# Side-chain swaps in a minibinder against a bacterial endonuclease

The target was an endonuclease, possibly a single domain of it, from Bacteria candidate phyla.

Target sequence: MNDLKTKGQLGEQLAQERYLARGYQLKAKNFTIRGGEIDLVMQKADELVFVEVKVVDGIQDWTSYLSARKFQALERSIEAYCFREGWEESVRLDVVFIARGKVLEVYENVSNN

Starting binder sequence: PEELLGVPAPPELQEAVRRLTPEERREVLERARRVREEFGAPPEVIAPLLMQLANIVLYKRSQ

All structures and binding outcomes are predictions from modeled complexes, not measurements.

## 1. I56Y, Y59L

The complex bearing I56Y and Y59L was predicted to be far looser than with the reference (the best design so far, here the starting binder). The mutant could not be placed reliably. In the reference's third helix, Ile56 sat against the target's Leu66, Val95, Phe97, Tyr107 and Val110, and Tyr59 hydrogen-bonded to target Glu75. Tyrosine may have crowded that hydrophobic patch, and leucine could not supply the bond.

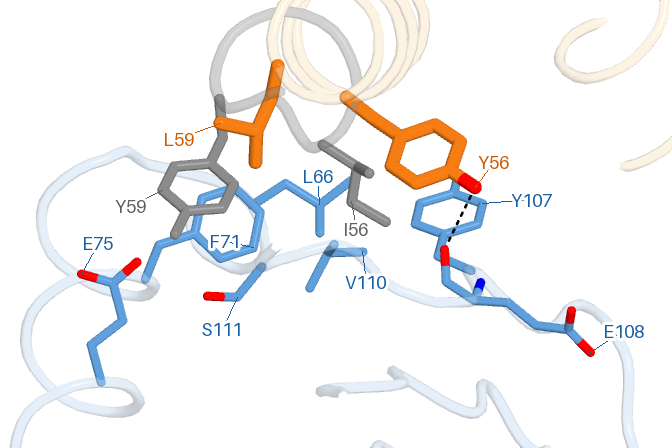
I56Y and Y59L near target Leu66, Phe71, Glu75 and Tyr107, with old side chains gray, new ones orange and target residues blue. Throughout, dashed lines are the polar contacts of just the one model drawn; the text follows the consensus of the predictions, so the two can differ.

## 2. E44H, V45A, P48E

With E44H, V45A and P48E, the binder was predicted to hold the target more firmly. Early in helix 3, His44 only brushed target Gly58, Ala45 gave up valine's contact with target Ala99, and Glu48 lay against target Val56 as proline had. Binder Glu27 gained packing against target Tyr107, and binder Gln52 a hydrogen bond to the target's Ser64 backbone. Removing proline may have relaxed the helix, though no swap was tested alone. This mutant became the reference.

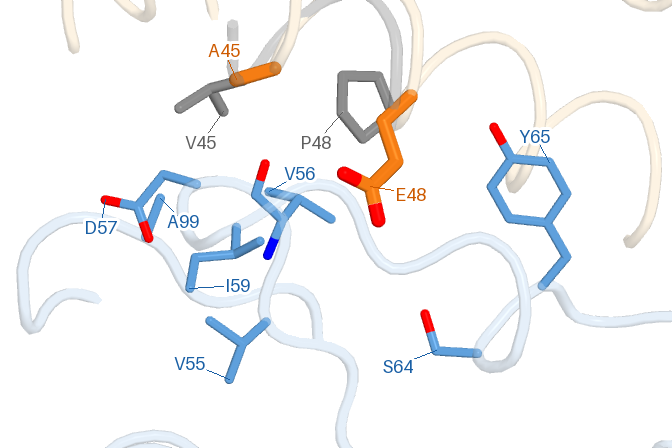
P48E and V45A near target Val56, Asp57 and Ala99.

## 3. V35M, Q63R

The predicted affinity of the V35M, Q63R mutant came out far behind the reference. In helix 2, Met35 extended valine's contact with target Leu104 to Phe97 and Glu105. The terminal Arg63 formed a salt bridge with target Glu75, which glutamine had only grazed. However, binder Glu27 lost its hold on target Tyr107, and binder Gln52 its bond to target Ser64, suggesting that the new contacts came at the expense of the existing fit.

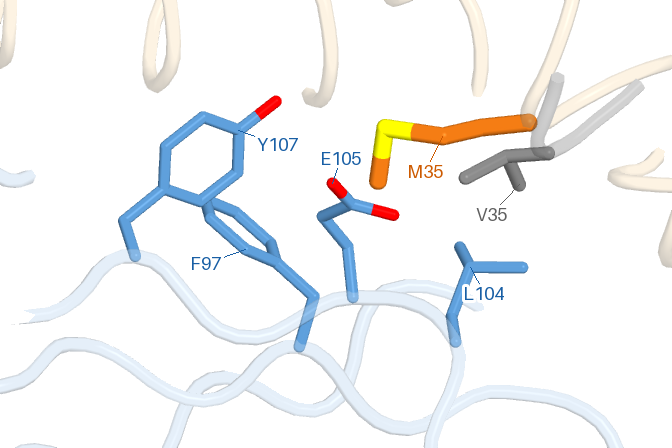
V35M near target Phe97, Leu104 and Glu105.

## 4. Q52K, N55Q, K60Y

With Q52K, N55Q and K60Y in place, the binder was predicted to underperform the reference by a wide margin. No dependable binding mode emerged. In the reference, Gln52 and Asn55 both hydrogen-bonded to the target's Leu66 backbone, while Lys60 rested on target Tyr107 and Val110. Lysine may have been a poor substitute for the neutral amide at 52, but the three effects could not be separated.

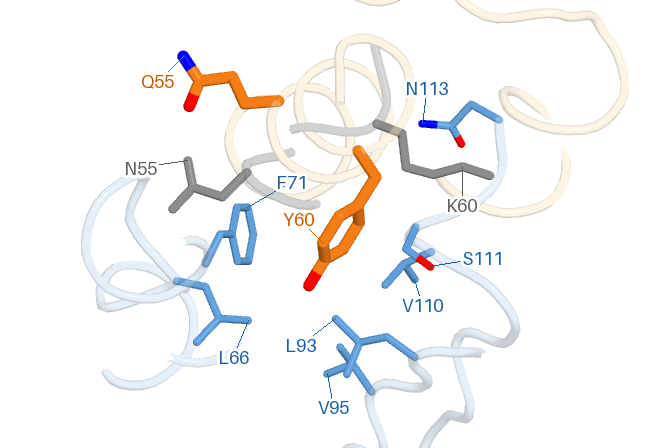
K60Y and N55Q near target Leu66, Phe71 and Val110.

## 5. R34E, P42V, Q63M

The complex carrying R34E, P42V and Q63M was expected to be much looser than with the reference, and its geometry was uncertain. The binder's loop residues Pro42 and Gln63 had made only marginal contacts, whereas Arg34 in helix 2 had formed a salt bridge with target Glu105. Turning that attraction into repulsion was the most plausible cause.

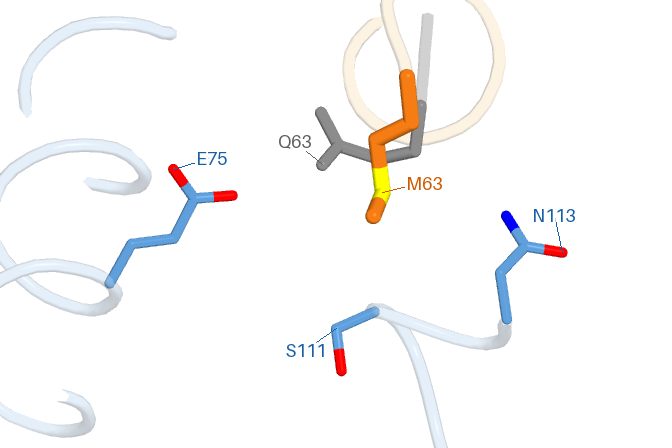
Q63M near target Glu75, Ser111 and Asn113.

## 6. R31Y, L49R

With R31Y and L49R, the binder was predicted to hold the target far less firmly. It found no well-defined position. Tyrosine could not reproduce the salt bridge from binder Arg31 to target Glu105, and arginine put a charge where binder Leu49 had covered target Phe97. Either change could have weakened the interface.

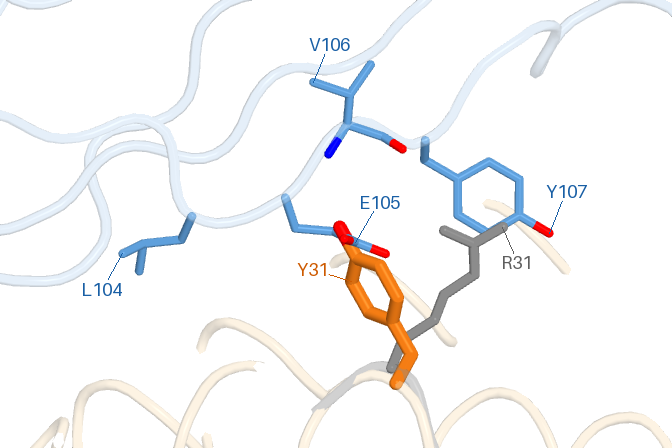
R31Y near target Glu105 and Tyr107, with the mutant laid onto the reference pose.

## 7. R31T, Q52Y, Y59F

The computed affinity of the R31T, Q52Y, Y59F mutant fell behind the reference. The binder adopted a different pose, with Thr31 against target Phe97 and Tyr107, Tyr52 against target Lys54, Leu66 and Phe71, and Phe59 reaching target Ile78, Val91 and Leu93. The salt bridge and hydrogen bonds of the replaced residues were gone, and the new packing apparently did not compensate.

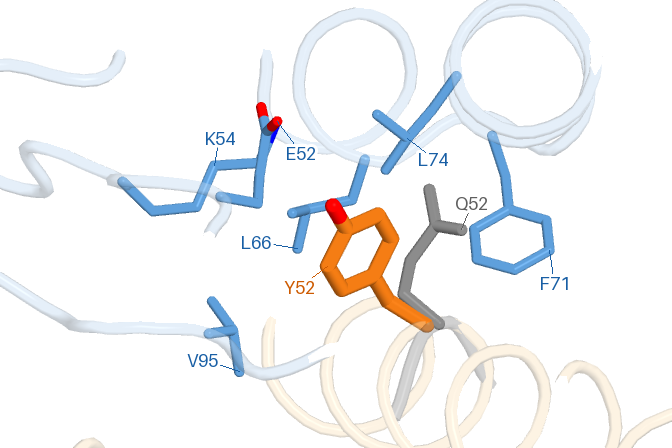
Q52Y near target Lys54, Leu66 and Phe71, with the old binder laid onto the new pose.

## 8. N55H, K60M, R61S

With N55H, K60M and R61S in place, the binder fell far short of the reference in the prediction. His55 lay against target Tyr65 and Leu66 without asparagine's backbone hydrogen bond. Met60 kept lysine's partners, and position 61 had no stable contact before or after. Binder Glu27 and Gln52 also lost some contacts, but these modest changes did not explain so large a drop.

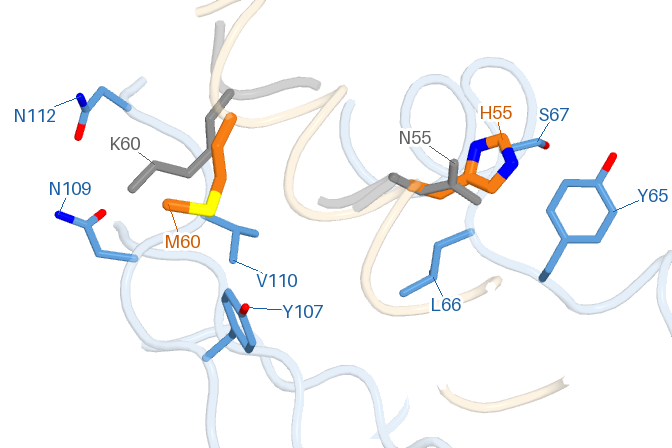
K60M and N55H near target Tyr65, Leu66, Tyr107 and Val110.

## 9. R34Y, L53Y

The complex bearing R34Y and L53Y was likely looser than with the reference, according to the model. In helix 3, Tyr53 kept leucine's contacts with target Phe97 and Tyr107 and added a hydrogen bond to target Glu105. Tyr34 made no lasting contact, and binder Glu27 and Val57 lost packing against target Tyr107. The neutral hydrogen bond probably did not make up for the lost Arg34 salt bridge.

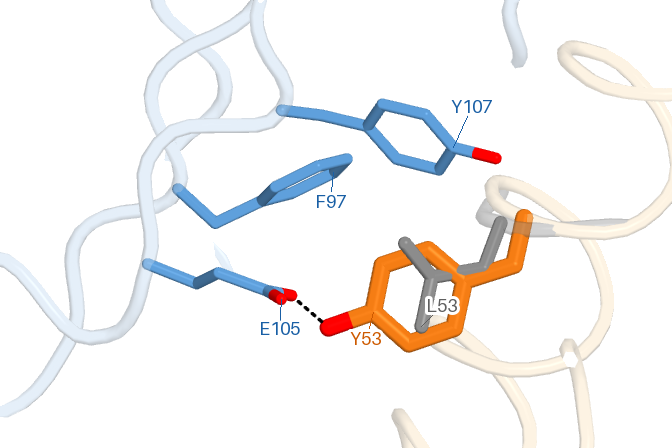
L53Y near target Phe97, Glu105 and Tyr107.

## 10. R31L, F39Y, Y59F

With R31L, F39Y and Y59F, the binder was expected to grip the target much less firmly. Its placement was unreliable. Leu31 lacked the charge that had paired with target Glu105, Phe59 lacked the hydroxyl that had bonded to target Glu75, and Tyr39 added a hydroxyl to a ring that had rested on target Lys102 and Leu104. As in mutant 7, losing the polar anchors at 31 and 59 may have been costly.

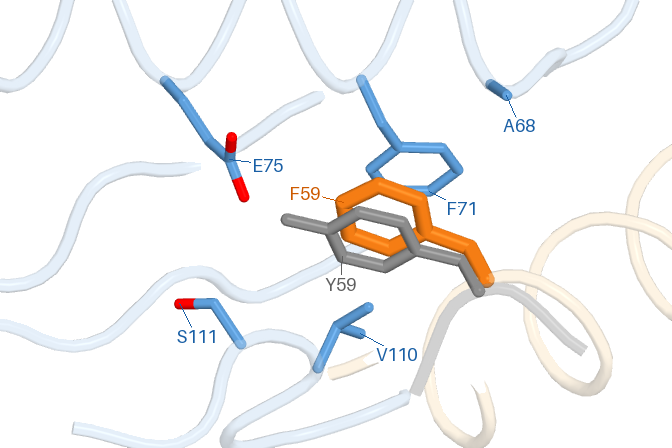
Y59F near target Phe71, Glu75 and Val110.

## 11. Q52Y, L53Q, Y59I

The modeled affinity of the Q52Y, L53Q, Y59I mutant trailed the reference by far, and no trustworthy complex emerged. The swaps removed the amide that had bonded to the target's Ser64 and Leu66 backbone, the leucine against target Phe97 and Tyr107, and the ring against target Phe71. Helix 3 thus presumably lost both polar and hydrophobic complementarity.

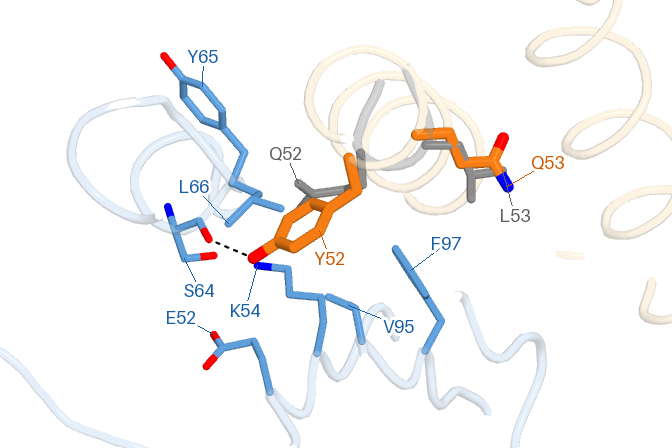
Q52Y and L53Q near target Ser64, Tyr65, Leu66 and Phe97.

## 12. E27F, E48Y, I56M

With E27F, E48Y and I56M in place, the binder was predicted to perform far below the reference. It did not settle into a credible pose. Phe27 could not keep glutamate's hydrogen bond to target Tyr107, and Tyr48 added bulk beside target Val56. Met56 remained hydrophobic, but, like tyrosine in mutant 1, may have fitted the patch around target Val95 and Phe97 less well than isoleucine.

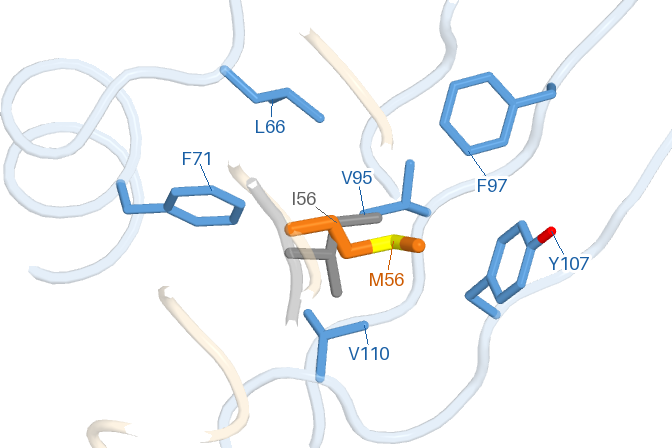
I56M near target Leu66, Val95, Phe97 and Tyr107.

## 13. Q52D, L53Q, K60L

The complex with Q52D, L53Q and K60L was computed to be far looser than with the reference. Asp52 gained a salt bridge to target Lys54, and Gln53 hydrogen-bonded to target Tyr107 but left Phe97. Binder positions 27, 57 and 60 all lost contact with target Tyr107, although binder Pro10 and Met51 gained contact with target Trp62. Poorer coverage of Phe97 and Tyr107 probably outweighed the new polar pairs.

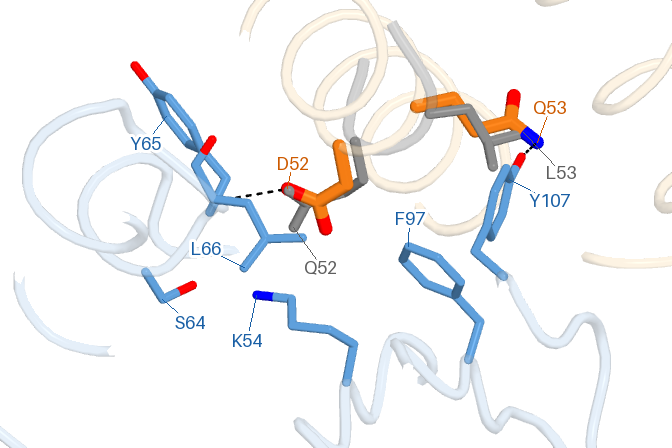
Q52D and L53Q near target Lys54, Leu66, Phe97 and Tyr107.

## 14. A45V, N55Q

With A45V and N55Q, the binder was predicted to hold the target more firmly. The restored Val45 sat against target Val56, which alanine had only skimmed. Gln55 gave up asparagine's bond to the target's Leu66 backbone but lay along both Tyr65 and Leu66, and binder Pro10 and Met51 met target Trp62. Broader packing may have been responsible. The bonds at 55 and from binder Gln52 to target Ser64, both lost here, appeared dispensable. This mutant became the reference.

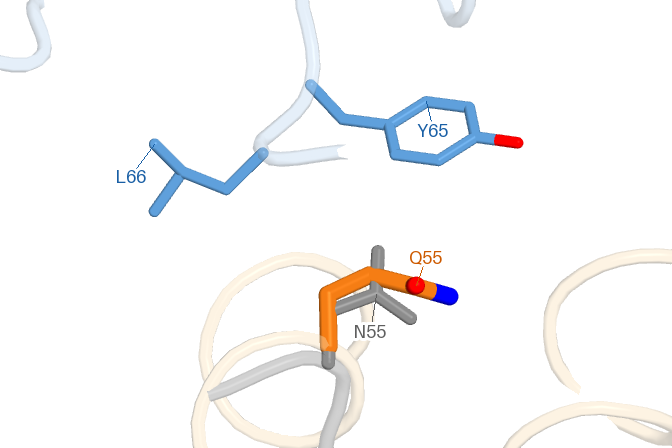
N55Q near target Tyr65 and Leu66.

## 15. P42D, A47W

The predicted affinity of the P42D, A47W mutant came out about even with the reference. Asp42 in the loop lost proline's contact with target Arg100 and formed no salt bridge, while Trp47 only brushed target Gln60. Binder Glu48 gained hydrogen bonds to the target's Asp57 and Gly58 backbone, but approached the like charge of Asp57. Gains and losses may have cancelled, and the reference was kept.

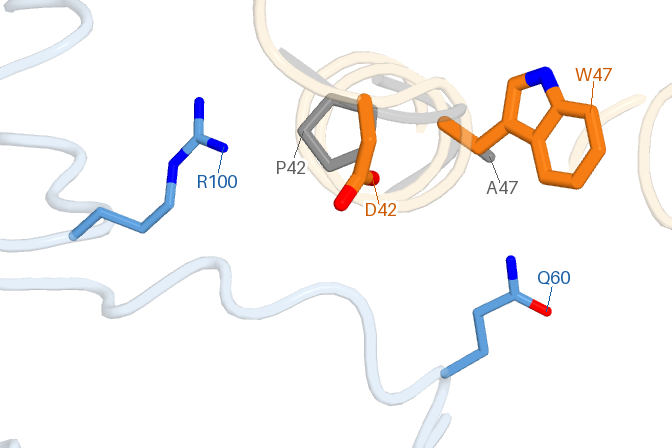
A47W and P42D near target Gln60 and Arg100.

## 16. F39H, H44E, M51F

With F39H, H44E and M51F in place, the binder was predicted to outperform the reference. His39 kept contact with target Leu104 but not Lys102, and the restored Glu44 settled against target Gly58. Phe51 took over methionine's contacts with target Trp62 and Tyr65, where an aromatic ring may fit better. Binder Glu48 bonded to the target's Asp57 and Gly58 backbone, while binder Val45 and Tyr59 lost some packing. No single swap could be credited. This mutant became the reference.

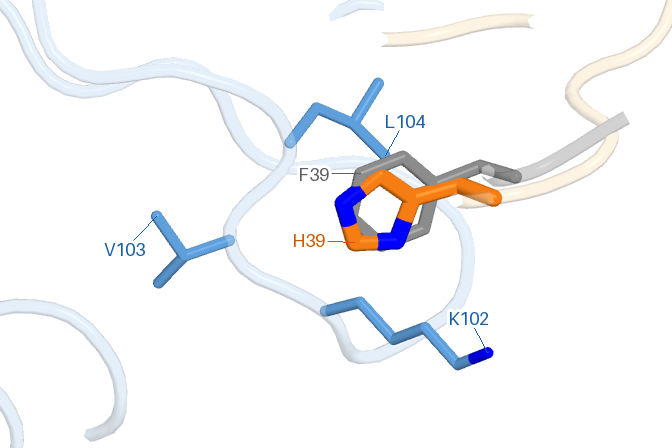
F39H near target Lys102, Val103 and Leu104.

## 17. P10G, R31K, E44N

The complex bearing P10G, R31K and E44N was predicted to be looser than with the reference. Lys31 preserved the salt bridge to target Glu105, Asn44 stayed against target Gly58, and Gly10 lost only a faint contact with target Trp62. Small gains and losses occurred elsewhere, and the contacts offered no clear explanation.

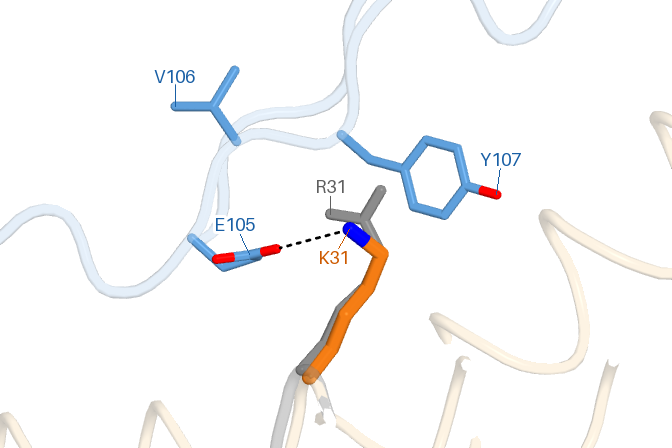
R31K near target Glu105 and Tyr107.

## Final design

Mutant 16 was the best overall and was predicted to bind far better than the starting binder. Its net swaps were F39H, P48E, M51F and N55Q, and its interface was modeled with confidence.

Final binder sequence: PEELLGVPAPPELQEAVRRLTPEERREVLERARRVREEHGAPPEVIAELLFQLAQIVLYKRSQ

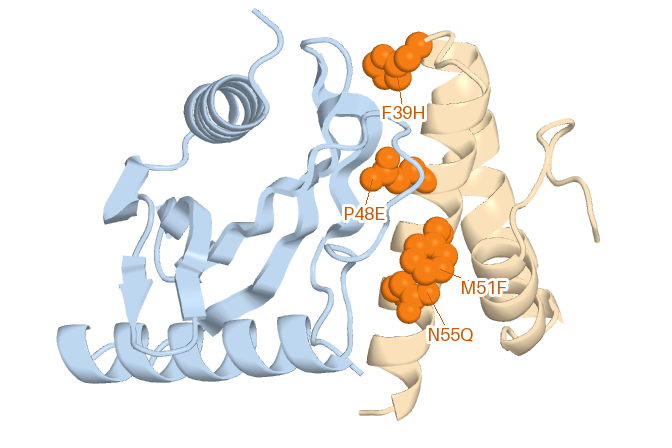
The final complex, with the target pale blue, the binder pale orange and side chains differing from the start as orange spheres.

## What the predictions favor

Because swaps came in groups, these preferences are inferences. The predictions favored aliphatic side chains at binder Leu49, Leu53 and Ile56, over the hydrophobic target surface centered on Phe97, with Val35 against target Leu104. Around this core, they favored binder Arg31 and Arg34 opposite target Glu105, binder Glu27 and Lys60 against target Tyr107, a neutral amide at 52 for the target's Leu66 backbone, and tyrosine at 59 for target Phe71 and Glu75.

The predicted gains came with swaps at the edge of this surface, including glutamate at 48 beside the target's Val56–Gly58 loop, phenylalanine at 51 against target Trp62 and Tyr65, and glutamine at 55 along target Tyr65 and Leu66. The predictions argued against polar or bulkier residues in the core, removing positive charge opposite target Glu105, and adding salt bridges at the cost of contact with target Tyr107.